# Varying an antibody Fv against a HicA family toxin

The target was a bacterial addiction module toxin of the HicA family.

Target sequence: MPKRLNAREIEAFLKKGGFVLVSQEGSHRKWMNRSTGRMVIVPMHQGKELPIGTMMSIIKGSGLSKDFFGL

Starting Fv, with its heavy chain (HC) and light chain (LC) each numbered sequentially: VH: QVKLVESGGGVVQPGRSLRLSCEASGFTFSINGIHWVRQAPGKGLEWVAVIGDSGDEKYYADSVKGRFTISRDNSKNTVFMQMDSLRAEDTAVYYCHREIYLGGYYEDYWGQGTLVTVSS VL: DIQMTQSPSTLSASVGDRVTITCRASQFIDTDLAWYQQKPGKAPKLLIYKASNLHSGVPSRFSGSGSETHFTLTISSLQPDDVATYYCQELYKLPATFGQGTKVEIK

Co-folded model of the target and the binder:
């Protein structure tokens, strides 16, 4: 089974990768990389794994490698 | 070597506009966001704005939102800040600032600053 | 927005004294805090990142500690070259807020 991360785990990796929180609107949290200025939005699901498509879209948008996330 | 050089500061009356420039060299400009930080004379540092590497993502401090517009031209390795409806409290030295955060390491680079004075 | 409160605003001490500057955040910022030194007419210079990591080239008499909301910068033995204004900055979110500064003087 492909490894999946929950929203909290994704945000922890984003933080290690230089992202900072910009804002939150409802269950969506916007993050920006301080070095590149790239932006991703993380939907918060109370500990549930993110849908695979959502997780991969965040990783792609972050500009960080899949390996950086332990995948 | 990394170098950031601000220009475009000057003395203007309230309600007028200025355009600041930050010219960069010594690093791959097109993959870096650039921040502006200002410091009023005798006062502390205030973060003002950031622009992402492509120019699509921009964020502003509430104190300048709606009046300042950040932009970039990657072919000229330059970030611009258009400052409209200037107020006396905008008087400051304006620095452009580059941040690097990799694997727990943090480095930063500052320009020399350019002075903007808004007075009647 | 996160408010960063530094104390004291001004500090006078003798050469060789131990100097402590504090910085308090209005909310949790983990260890995402930097300390800067600024001398008149110059841009700020990074001293400490991630609350406790000494930046390359910074004298070992500087140290930082703290987490969550309470942070300190310590100069173990104040030197004349340390006369400057010191700022903390949170790097936890945007806007990345600075403290108001602490001016350190030799008495």
């Amino acid at each position: 089974m492909p490894k999946r991360l929950n929203a909290r785990e994704i945000e922890a990796f984003l933080k290690k990768g230089g992202f900072v929180l910009v804002s939150q609107e409802g269950s969506h949290r916007k993050w920006m990389n301080r070095s590149t200025g790239r932006m991703v939005i993380v939907p918060m699901h109370q500990g549930k794994e993110l849908p695979i498509g959502t997780m991969m879209s965040i990783i792609k948008g972050s500009g960080l490698s899949k390996d950086f996330f332990g995948l | 070597q990394v170098k950031l050089v601000e220009s475009g500061g000057g003395v203007v009356q309230p309600g007028r506009s200025l355009r600041l420039s930050c010219e960069a060299s010594g690093f791959t400009f097109s993959i870096n966001g650039i921040h502006w930080v200002r410091q009023a004379p005798g006062k502390g540092l205030e973060w003002v704005a950031v622009i992402g590497d492509s120019g699509d993502e921009k964020y502003y401090a509430d104190s300048v939102k709606g009046r300042f517009t950040i932009s970039r031209d990657n072919s000229k390795n330059t970030v611009f800040m258009q400052m409209d409806s200037l107020r006396a409290e905008d008087t400051a030295v304006y620095y452009c600032h580059r941040e690097i955060y990799l694997g727990g390491y943090y480095e930063d680079y500052w320009g020399q600053g350019t002075l903007v004075t808004v007075s009647s | 927005d996160i408010q960063m409160t530094q104390s004291p605003s001004t500090l006078s001490a003798s050469v060789g004294d131990r100097v402590t500057i504090t910085c308090r955040a209005s909310q949790f910022i983990d260890t995402d805090l930097a300390w800067y030194q600024q001398k008149p007419g110059k841009a700020p210079k990074l001293l400490i990142y991630k609350a406790s990591n000494l930046h390359s080239g910074v004298p070992s008499r500087f140290s930082g500690s703290g987490s969550e909301t309470h942070f300190t910068l310590t100069i173990s033995s104040l030197q004349p070259d340390d006369v400057a204004t010191y700022y903390c900055q949170e790097l936890y979110k945007l806007p990345a807020t600075f403290g108001q500064g602490t001016k350190v003087e030799i008495k």

All structures and effects on binding described here came from computational prediction, and none was measured.

## 1. HC E99→Y and LC L94→V

Following HC E99→Y and LC L94→V, the binder was predicted to bind less tightly than the starting design, which remained the current lead. HC E99, in CDR-H3, had formed a salt bridge with target R34 and a backbone hydrogen bond to target S35. LC L94, in CDR-L3, had rested against target V20 and V22 and paired its backbone with that of target L21.

The variant could not be placed reliably on the target. Tyrosine lacks the charge for a salt bridge and valine has less reach than leucine, so either change could have been responsible.

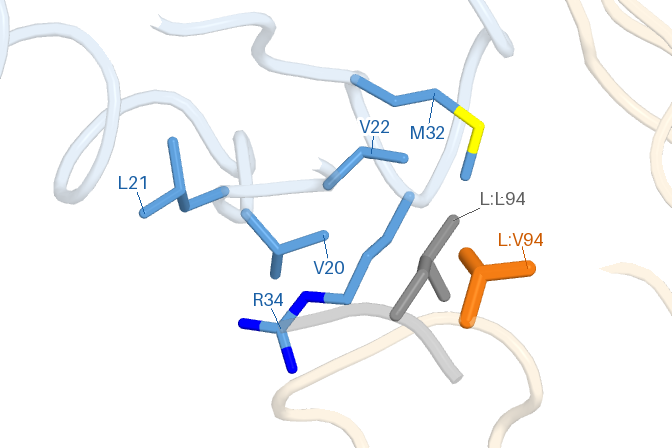
LC L94→V beside target V20, L21, V22, M32 and R34, with the old side chain in gray, the new one in orange and target residues in blue. In every panel, a dashed line is a polar contact in that particular model; the text counts only contacts that most of the models share.

## 2. HC I100→L

The HC I100→L variant was no different from the current lead in predicted binding, and was not kept. This CDR-H3 residue only grazed target S35, before and after. Exchanging hydrophobic side chains of equal size probably mattered little at so marginal a contact.

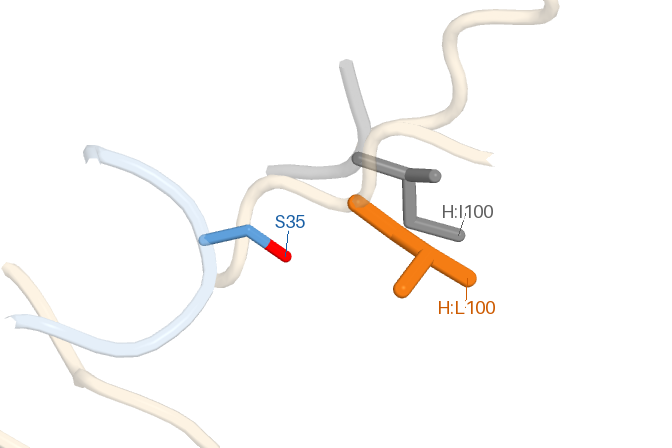
HC I100→L near target S35.

## 3. HC V50→Y

HC V50→Y yielded a binder expected to grip the target less firmly than the current lead, and it was dropped. The valine, in CDR-H2, had made a hydrophobic contact with target M32. With tyrosine, no dependable binding arrangement emerged. A plausible reading is that a space suited to a compact aliphatic side chain could not comfortably hold a large, rigid ring.

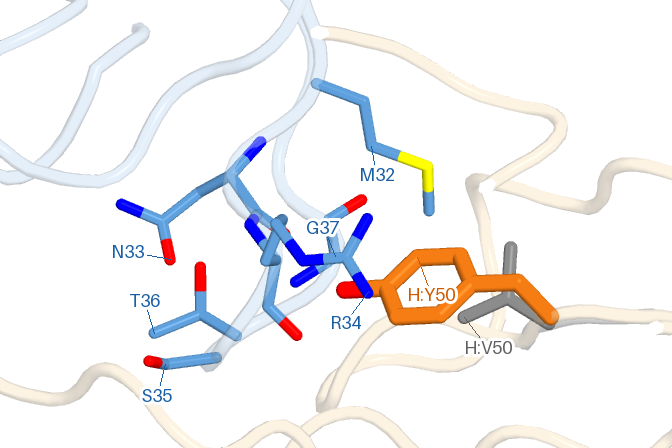
HC V50→Y laid onto the earlier design's pose, with target M32 through G37.

## 4. LC Y92→W

In the predictions, LC Y92→W was a neutral change, so tyrosine stayed. Both aromatic residues at this CDR-L3 position lay against target K15, whose long hydrocarbon stem suits a flat ring.

Nearby, LC D30 lost its salt bridge with target K15, while LC K50 no longer held its positive charge close to that same lysine. Losing an attraction and a repulsion together may have left the balance unchanged.

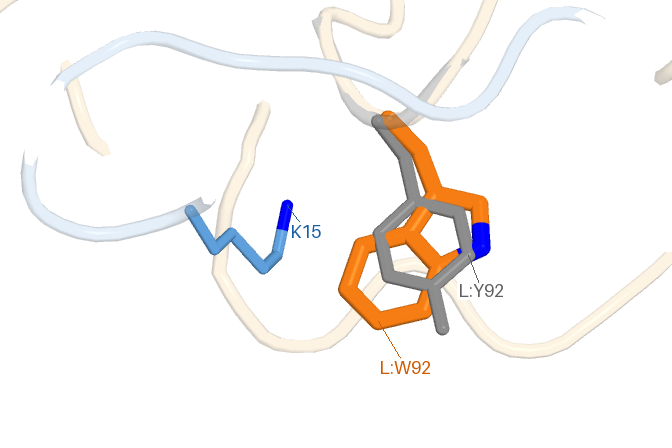
LC Y92→W beside target K15.

## 5. HC N32→L and HC G33→N

The variant carrying HC N32→L and HC G33→N was predicted to bind worse, and neither change was kept. Both sat in CDR-H1. HC N32 had only brushed target S35 and T36, whereas the backbone of HC G33 had been hydrogen-bonded to the backbones of both.

The variant's position on the target was uncertain. Glycine lets backbones approach closely, which made its loss the likelier cause, although the paired changes could not establish that.

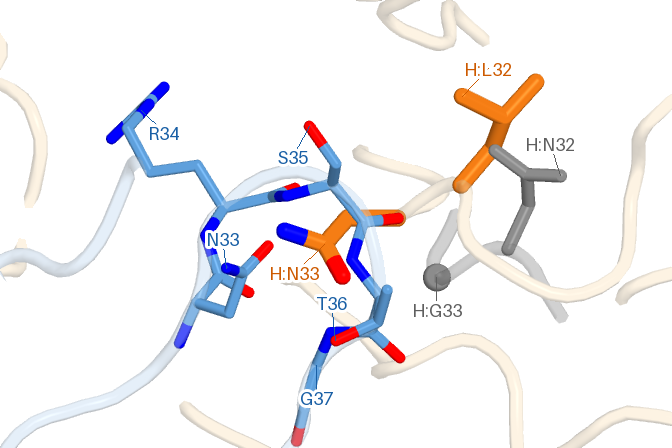
HC G33→N and HC N32→L laid onto the earlier design's pose, with target N33 through G37.

## 6. HC G33→T

With HC G33→T, predicted binding went down, and glycine was retained. Again there was no trustworthy model of the complex, but this time replacing the glycine was enough by itself. Both asparagine and threonine add bulk where HC G33 had met the target S35–T36 loop, and both restrict the backbone's shape. A position can evidently be valuable for having no side chain.

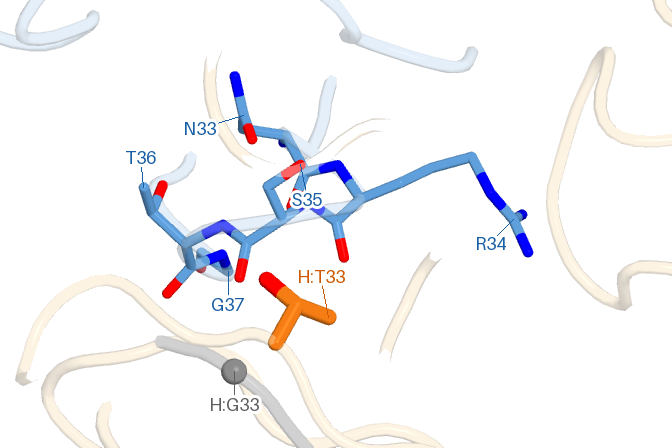
HC G33→T laid onto the earlier design's pose, with target N33 through G37.

## 7. LC A96→S

Following LC A96→S, the binder was predicted to bind more tightly, and it became the current lead. This CDR-L3 residue made only slight contact with target R34 as either alanine or serine. Elsewhere, LC L94 gained contact with target M32, while HC D53 stopped resting against target T36 and LC K93 against target L21.

A small hydroxyl is reasonable company for an arginine, but the direct contacts did not explain the gain. A subtle resettling of the interface may have contributed.

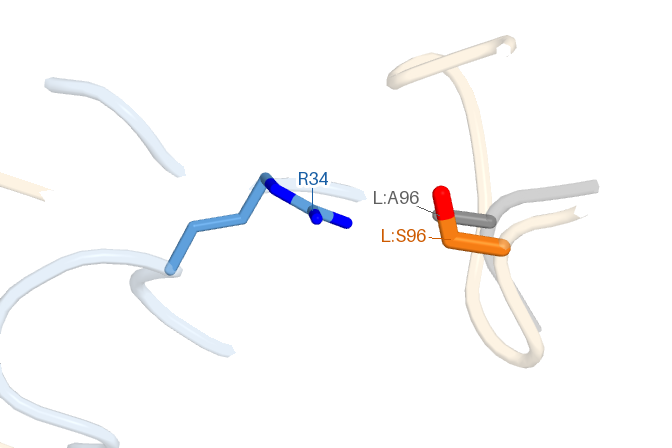
LC A96→S near target R34.

## 8. LC L91→Y

The LC L91→Y variant was a weaker predicted binder than the current lead and was set aside. Leucine at this CDR-L3 position had lain against target R34, and tyrosine did too, so the contacts gave no clear explanation. Aromatic rings often stack well with arginine, but this one may have been too bulky for its surroundings.

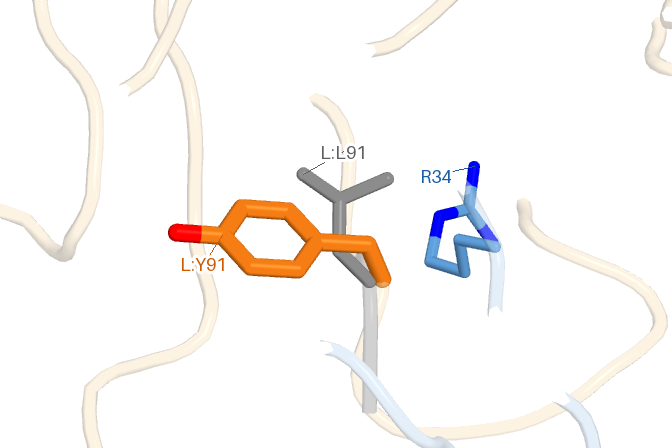
LC L91→Y beside target R34.

## 9. HC L102→F

HC L102→F yielded a binder expected to grip the target more firmly, and it took over as the current lead. The leucine, in CDR-H3, had made no consistent contact with the target. Phenylalanine reached target G17, at the end of a helix, and target F68. The backbone of LC K93 also gained a hydrogen bond to target R34.

Glycine leaves the backbone exposed, offering a surface on which a flat ring can lie. The larger side chain probably helped by covering a patch that leucine had left unused.

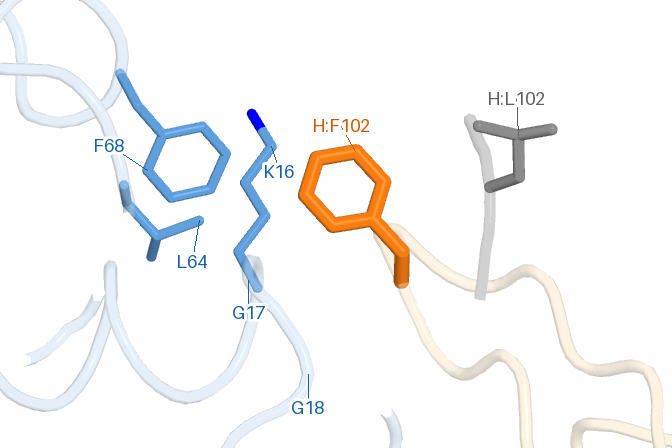
HC L102→F with the old binder laid onto the new pose, among target K16, G17, G18, L64 and F68.

## 10. LC K93→R

LC K93→R was a predicted improvement, and this variant became the current lead. The lysine, in CDR-L3, had contributed a backbone hydrogen bond to target R34. Arginine preserved that bond and also settled against target L21, on a strand. With the same charge but a longer side chain and a broad, flat tip, arginine may have reached the strand more easily.

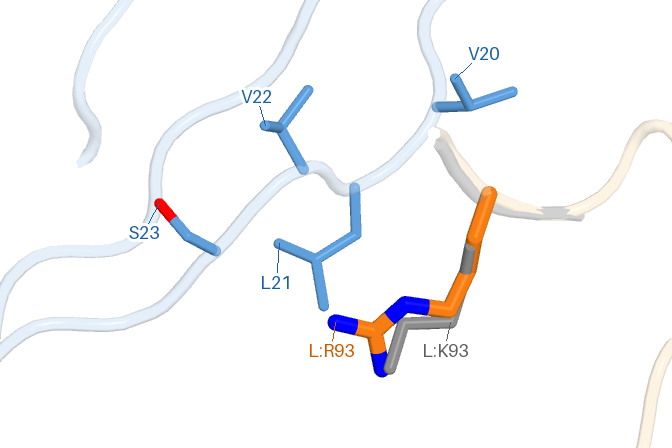
LC K93→R beside target V20, L21, V22 and S23.

## 11. HC Y101→E and LC S96→G

The variant with HC Y101→E and LC S96→G was predicted to bind far worse, and both changes were discarded. In the current lead, HC Y101 of CDR-H3 lay against target G18 and R34 and made a backbone hydrogen bond to target S35. LC S96 was by then hydrogen-bonded to target R34.

No convincing complex could be modelled. The changes removed a broad ring and a hydroxyl from around the same arginine, and glutamate's complementary charge evidently did not compensate. How much each change cost was unresolved.

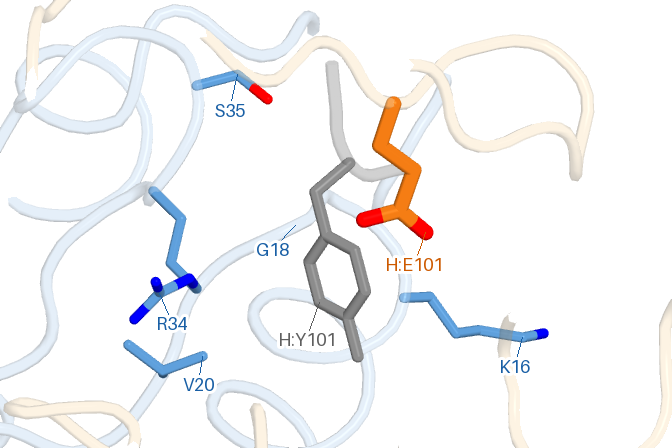
HC Y101→E near target K16, G18, V20, R34 and S35.

## 12. HC V50→I and HC Y59→L

With HC V50→I and HC Y59→L, predicted binding went up, and both CDR-H2 changes passed into the current lead. Isoleucine kept valine's contact with target M32. HC Y59 had touched target V22 and M39, whereas leucine touched target V22 and M32. LC L94 also gained contact with target R34.

Target V22 and M32 present a hydrophobic patch on the strands, and the two aliphatic side chains may have fitted around it more snugly. Neither change was tested alone, so the credit belonged to the pair.

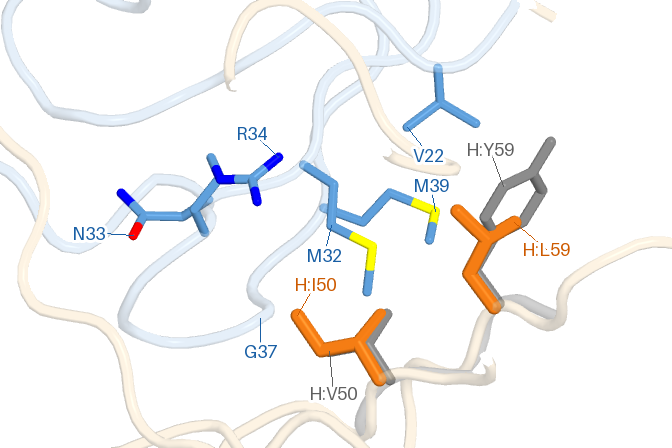
HC Y59→L and HC V50→I near target V22, M32, R34 and M39.

## 13. LC S96→T

Following LC S96→T, the binder was expected to bind about as tightly as the current lead, so serine stayed. Serine had hydrogen-bonded to target R34, while threonine simply rested against it. The extra methyl group may have made up for the lost bond, which suggested that this particular bond was not essential.

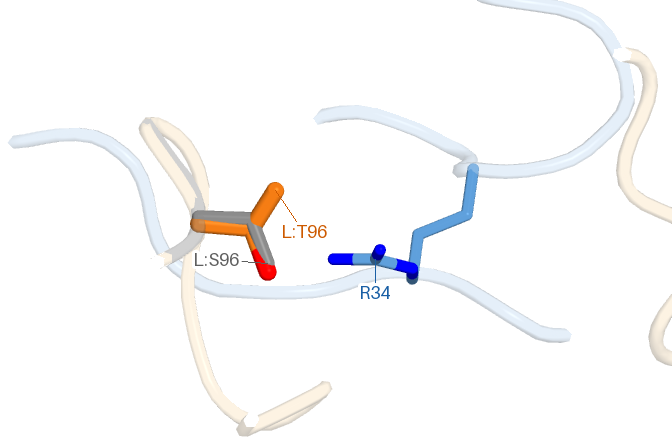
LC S96→T beside target R34.

## 14. HC I31→L

The HC I31→L variant was comparable to the current lead in predicted binding and was not adopted. Both side chains at this CDR-H1 position merely skimmed target T36. As at HC position 100, a different branching pattern at the rim of the interface seemed to make little difference.

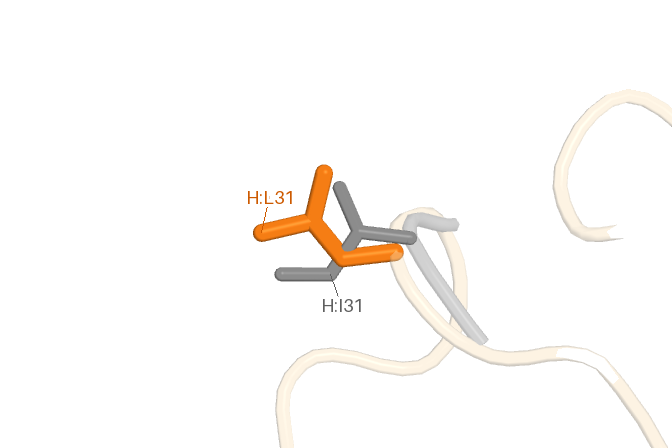
HC I31→L, with no target residue close enough to be drawn.

## 15. LC R93→K

LC R93→K yielded a binder predicted to grip the target about as firmly as the current lead, which kept its arginine. In that lead, LC R93 hydrogen-bonded to the backbone of target V22. Lysine lost this bond but retained the one from its own backbone to target R34.

This reversed the change in variant 10 without undoing its predicted gain. Arginine's advantage may have depended on the surrounding residues, which had since changed, or may have been less secure than it first appeared.

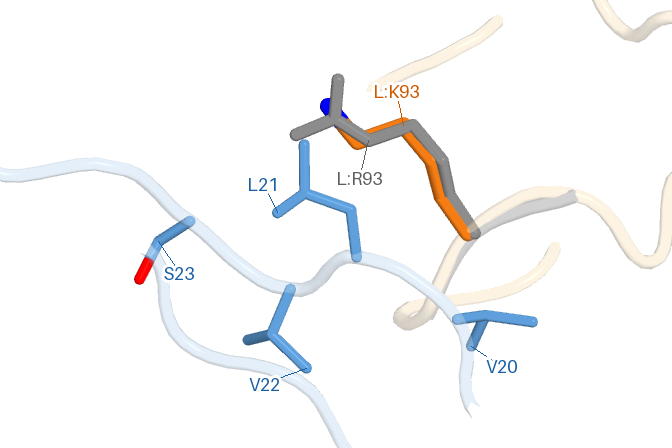
LC R93→K beside target V20, L21, V22 and S23.

## 16. HC K58→R

HC K58→R came out neutral in the predictions and was not carried forward. Lysine and arginine at this CDR-H2 position both made only glancing contact with target M32 and M39. The charge was preserved, and the extra reach apparently found nothing useful.

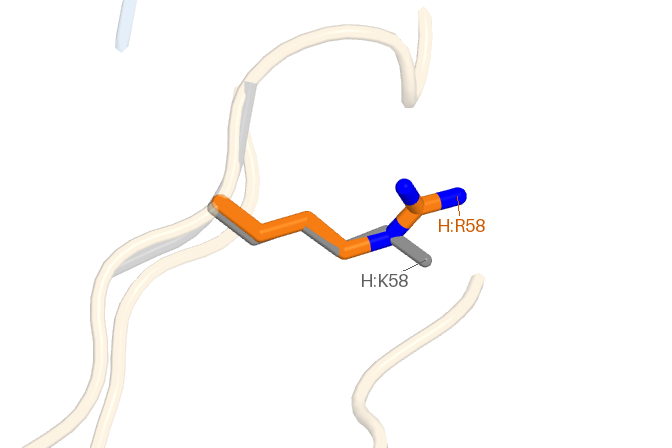
HC K58→R, with no target residue close enough to be drawn.

## 17. HC N32→T and HC I50→F

The variant combining HC N32→T and HC I50→F was predicted to bind worse, so the current lead stood. HC N32 had been in light contact with target S35 and T36, and threonine brushed only target S35. Phenylalanine extended the contact at HC position 50 from target M32 to target R34 and G37. HC D53 also came to rest against target T36, and HC E57 against target M32.

However, HC G33 lost its backbone hydrogen bond with target T36, HC D53 its salt bridge with target R38, and LC L94 its contact with target M32. The ring may have displaced its neighbours, which would agree with the tyrosine result in variant 3, though the threonine could also have contributed. New contacts need not repay the ones they replace.

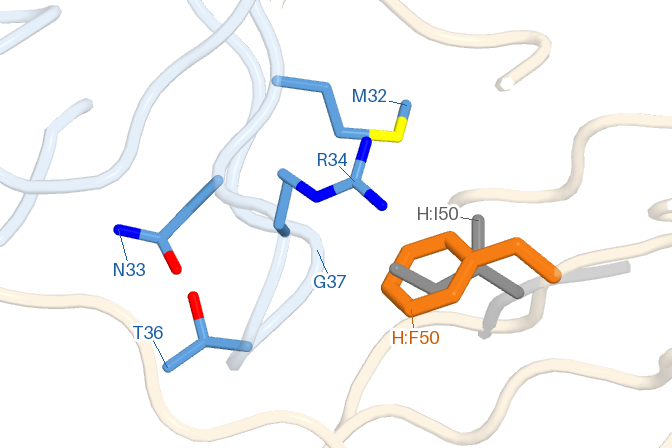
HC I50→F among target M32, N33, R34, T36 and G37.

## 18. LC E90→W

With LC E90→W, predicted binding fell, and the change was rejected. The glutamate, in CDR-L3, had been at the very edge of contact with target R34, and tryptophan made no lasting contact with the target. Even relief of the close approach between LC K50 and target K15 did not rescue the variant. The contacts left the cause unclear, but the bulky ring may have disturbed the loop or removed a helpful negative charge near target R34.

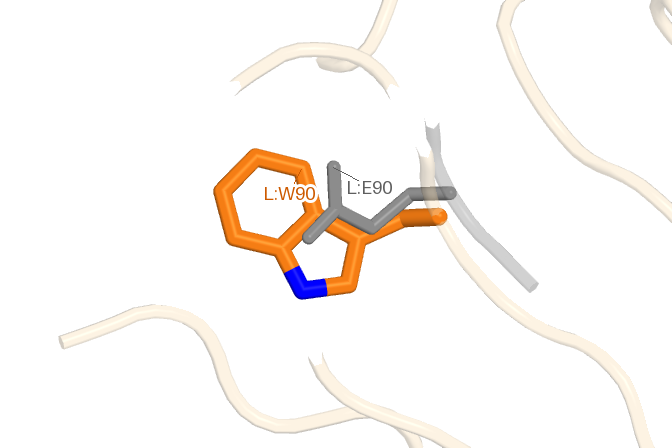
LC E90→W, with no target residue close enough to be drawn.

## The final design

The best design was variant 12, which carried HC V50→I, HC Y59→L, HC L102→F, LC K93→R and LC A96→S. It was predicted to bind far better than the starting Fv, and its interface was modelled with confidence.

Final sequences: VH: QVKLVESGGGVVQPGRSLRLSCEASGFTFSINGIHWVRQAPGKGLEWVAIIGDSGDEKLYADSVKGRFTISRDNSKNTVFMQMDSLRAEDTAVYYCHREIYFGGYYEDYWGQGTLVTVSS VL: DIQMTQSPSTLSASVGDRVTITCRASQFIDTDLAWYQQKPGKAPKLLIYKASNLHSGVPSRFSGSGSETHFTLTISSLQPDDVATYYCQELYRLPSTFGQGTKVEIK

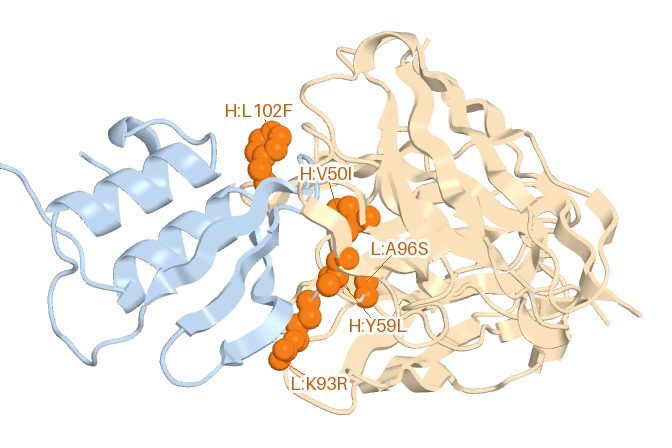
The whole final complex, with the target in pale blue, the binder in pale orange and the side chains that differ from the start as orange spheres.

## What this target wants from a binder

The predictions favored a binder that closely surrounded the target R34–T36 loop. Target R34 was met by a negative charge at HC E99, by nonpolar surfaces from HC Y101, LC L91 and LC L94, and by a small hydroxyl-bearing residue at LC position 96, where serine and threonine served about equally. HC H35 hydrogen-bonded to that arginine's backbone, and glycine at HC position 33 allowed backbone pairing with target S35 and T36.

On the target strands around V20, V22 and M32, the predictions favored aliphatic side chains: HC I50 together with HC L59, and LC L94. Arginine or lysine suited LC position 93. An aromatic ring was favored at HC position 102, over target G17. Salt bridges from HC D53 to target R38 and from LC D32 to target K15 flanked the site, although neither binder residue was varied.

The predictions argued against replacing HC G33 and against large rings at HC position 50 or LC positions 90 and 91. They also counselled caution with HC E99, HC Y101 and LC L94, each of which was changed only within an unsuccessful pair. Conservative swaps at HC positions 31, 58 and 100 offered no predicted benefit. Added bulk was favored where it reached unused target surface, and generally disfavored where the fit was already close.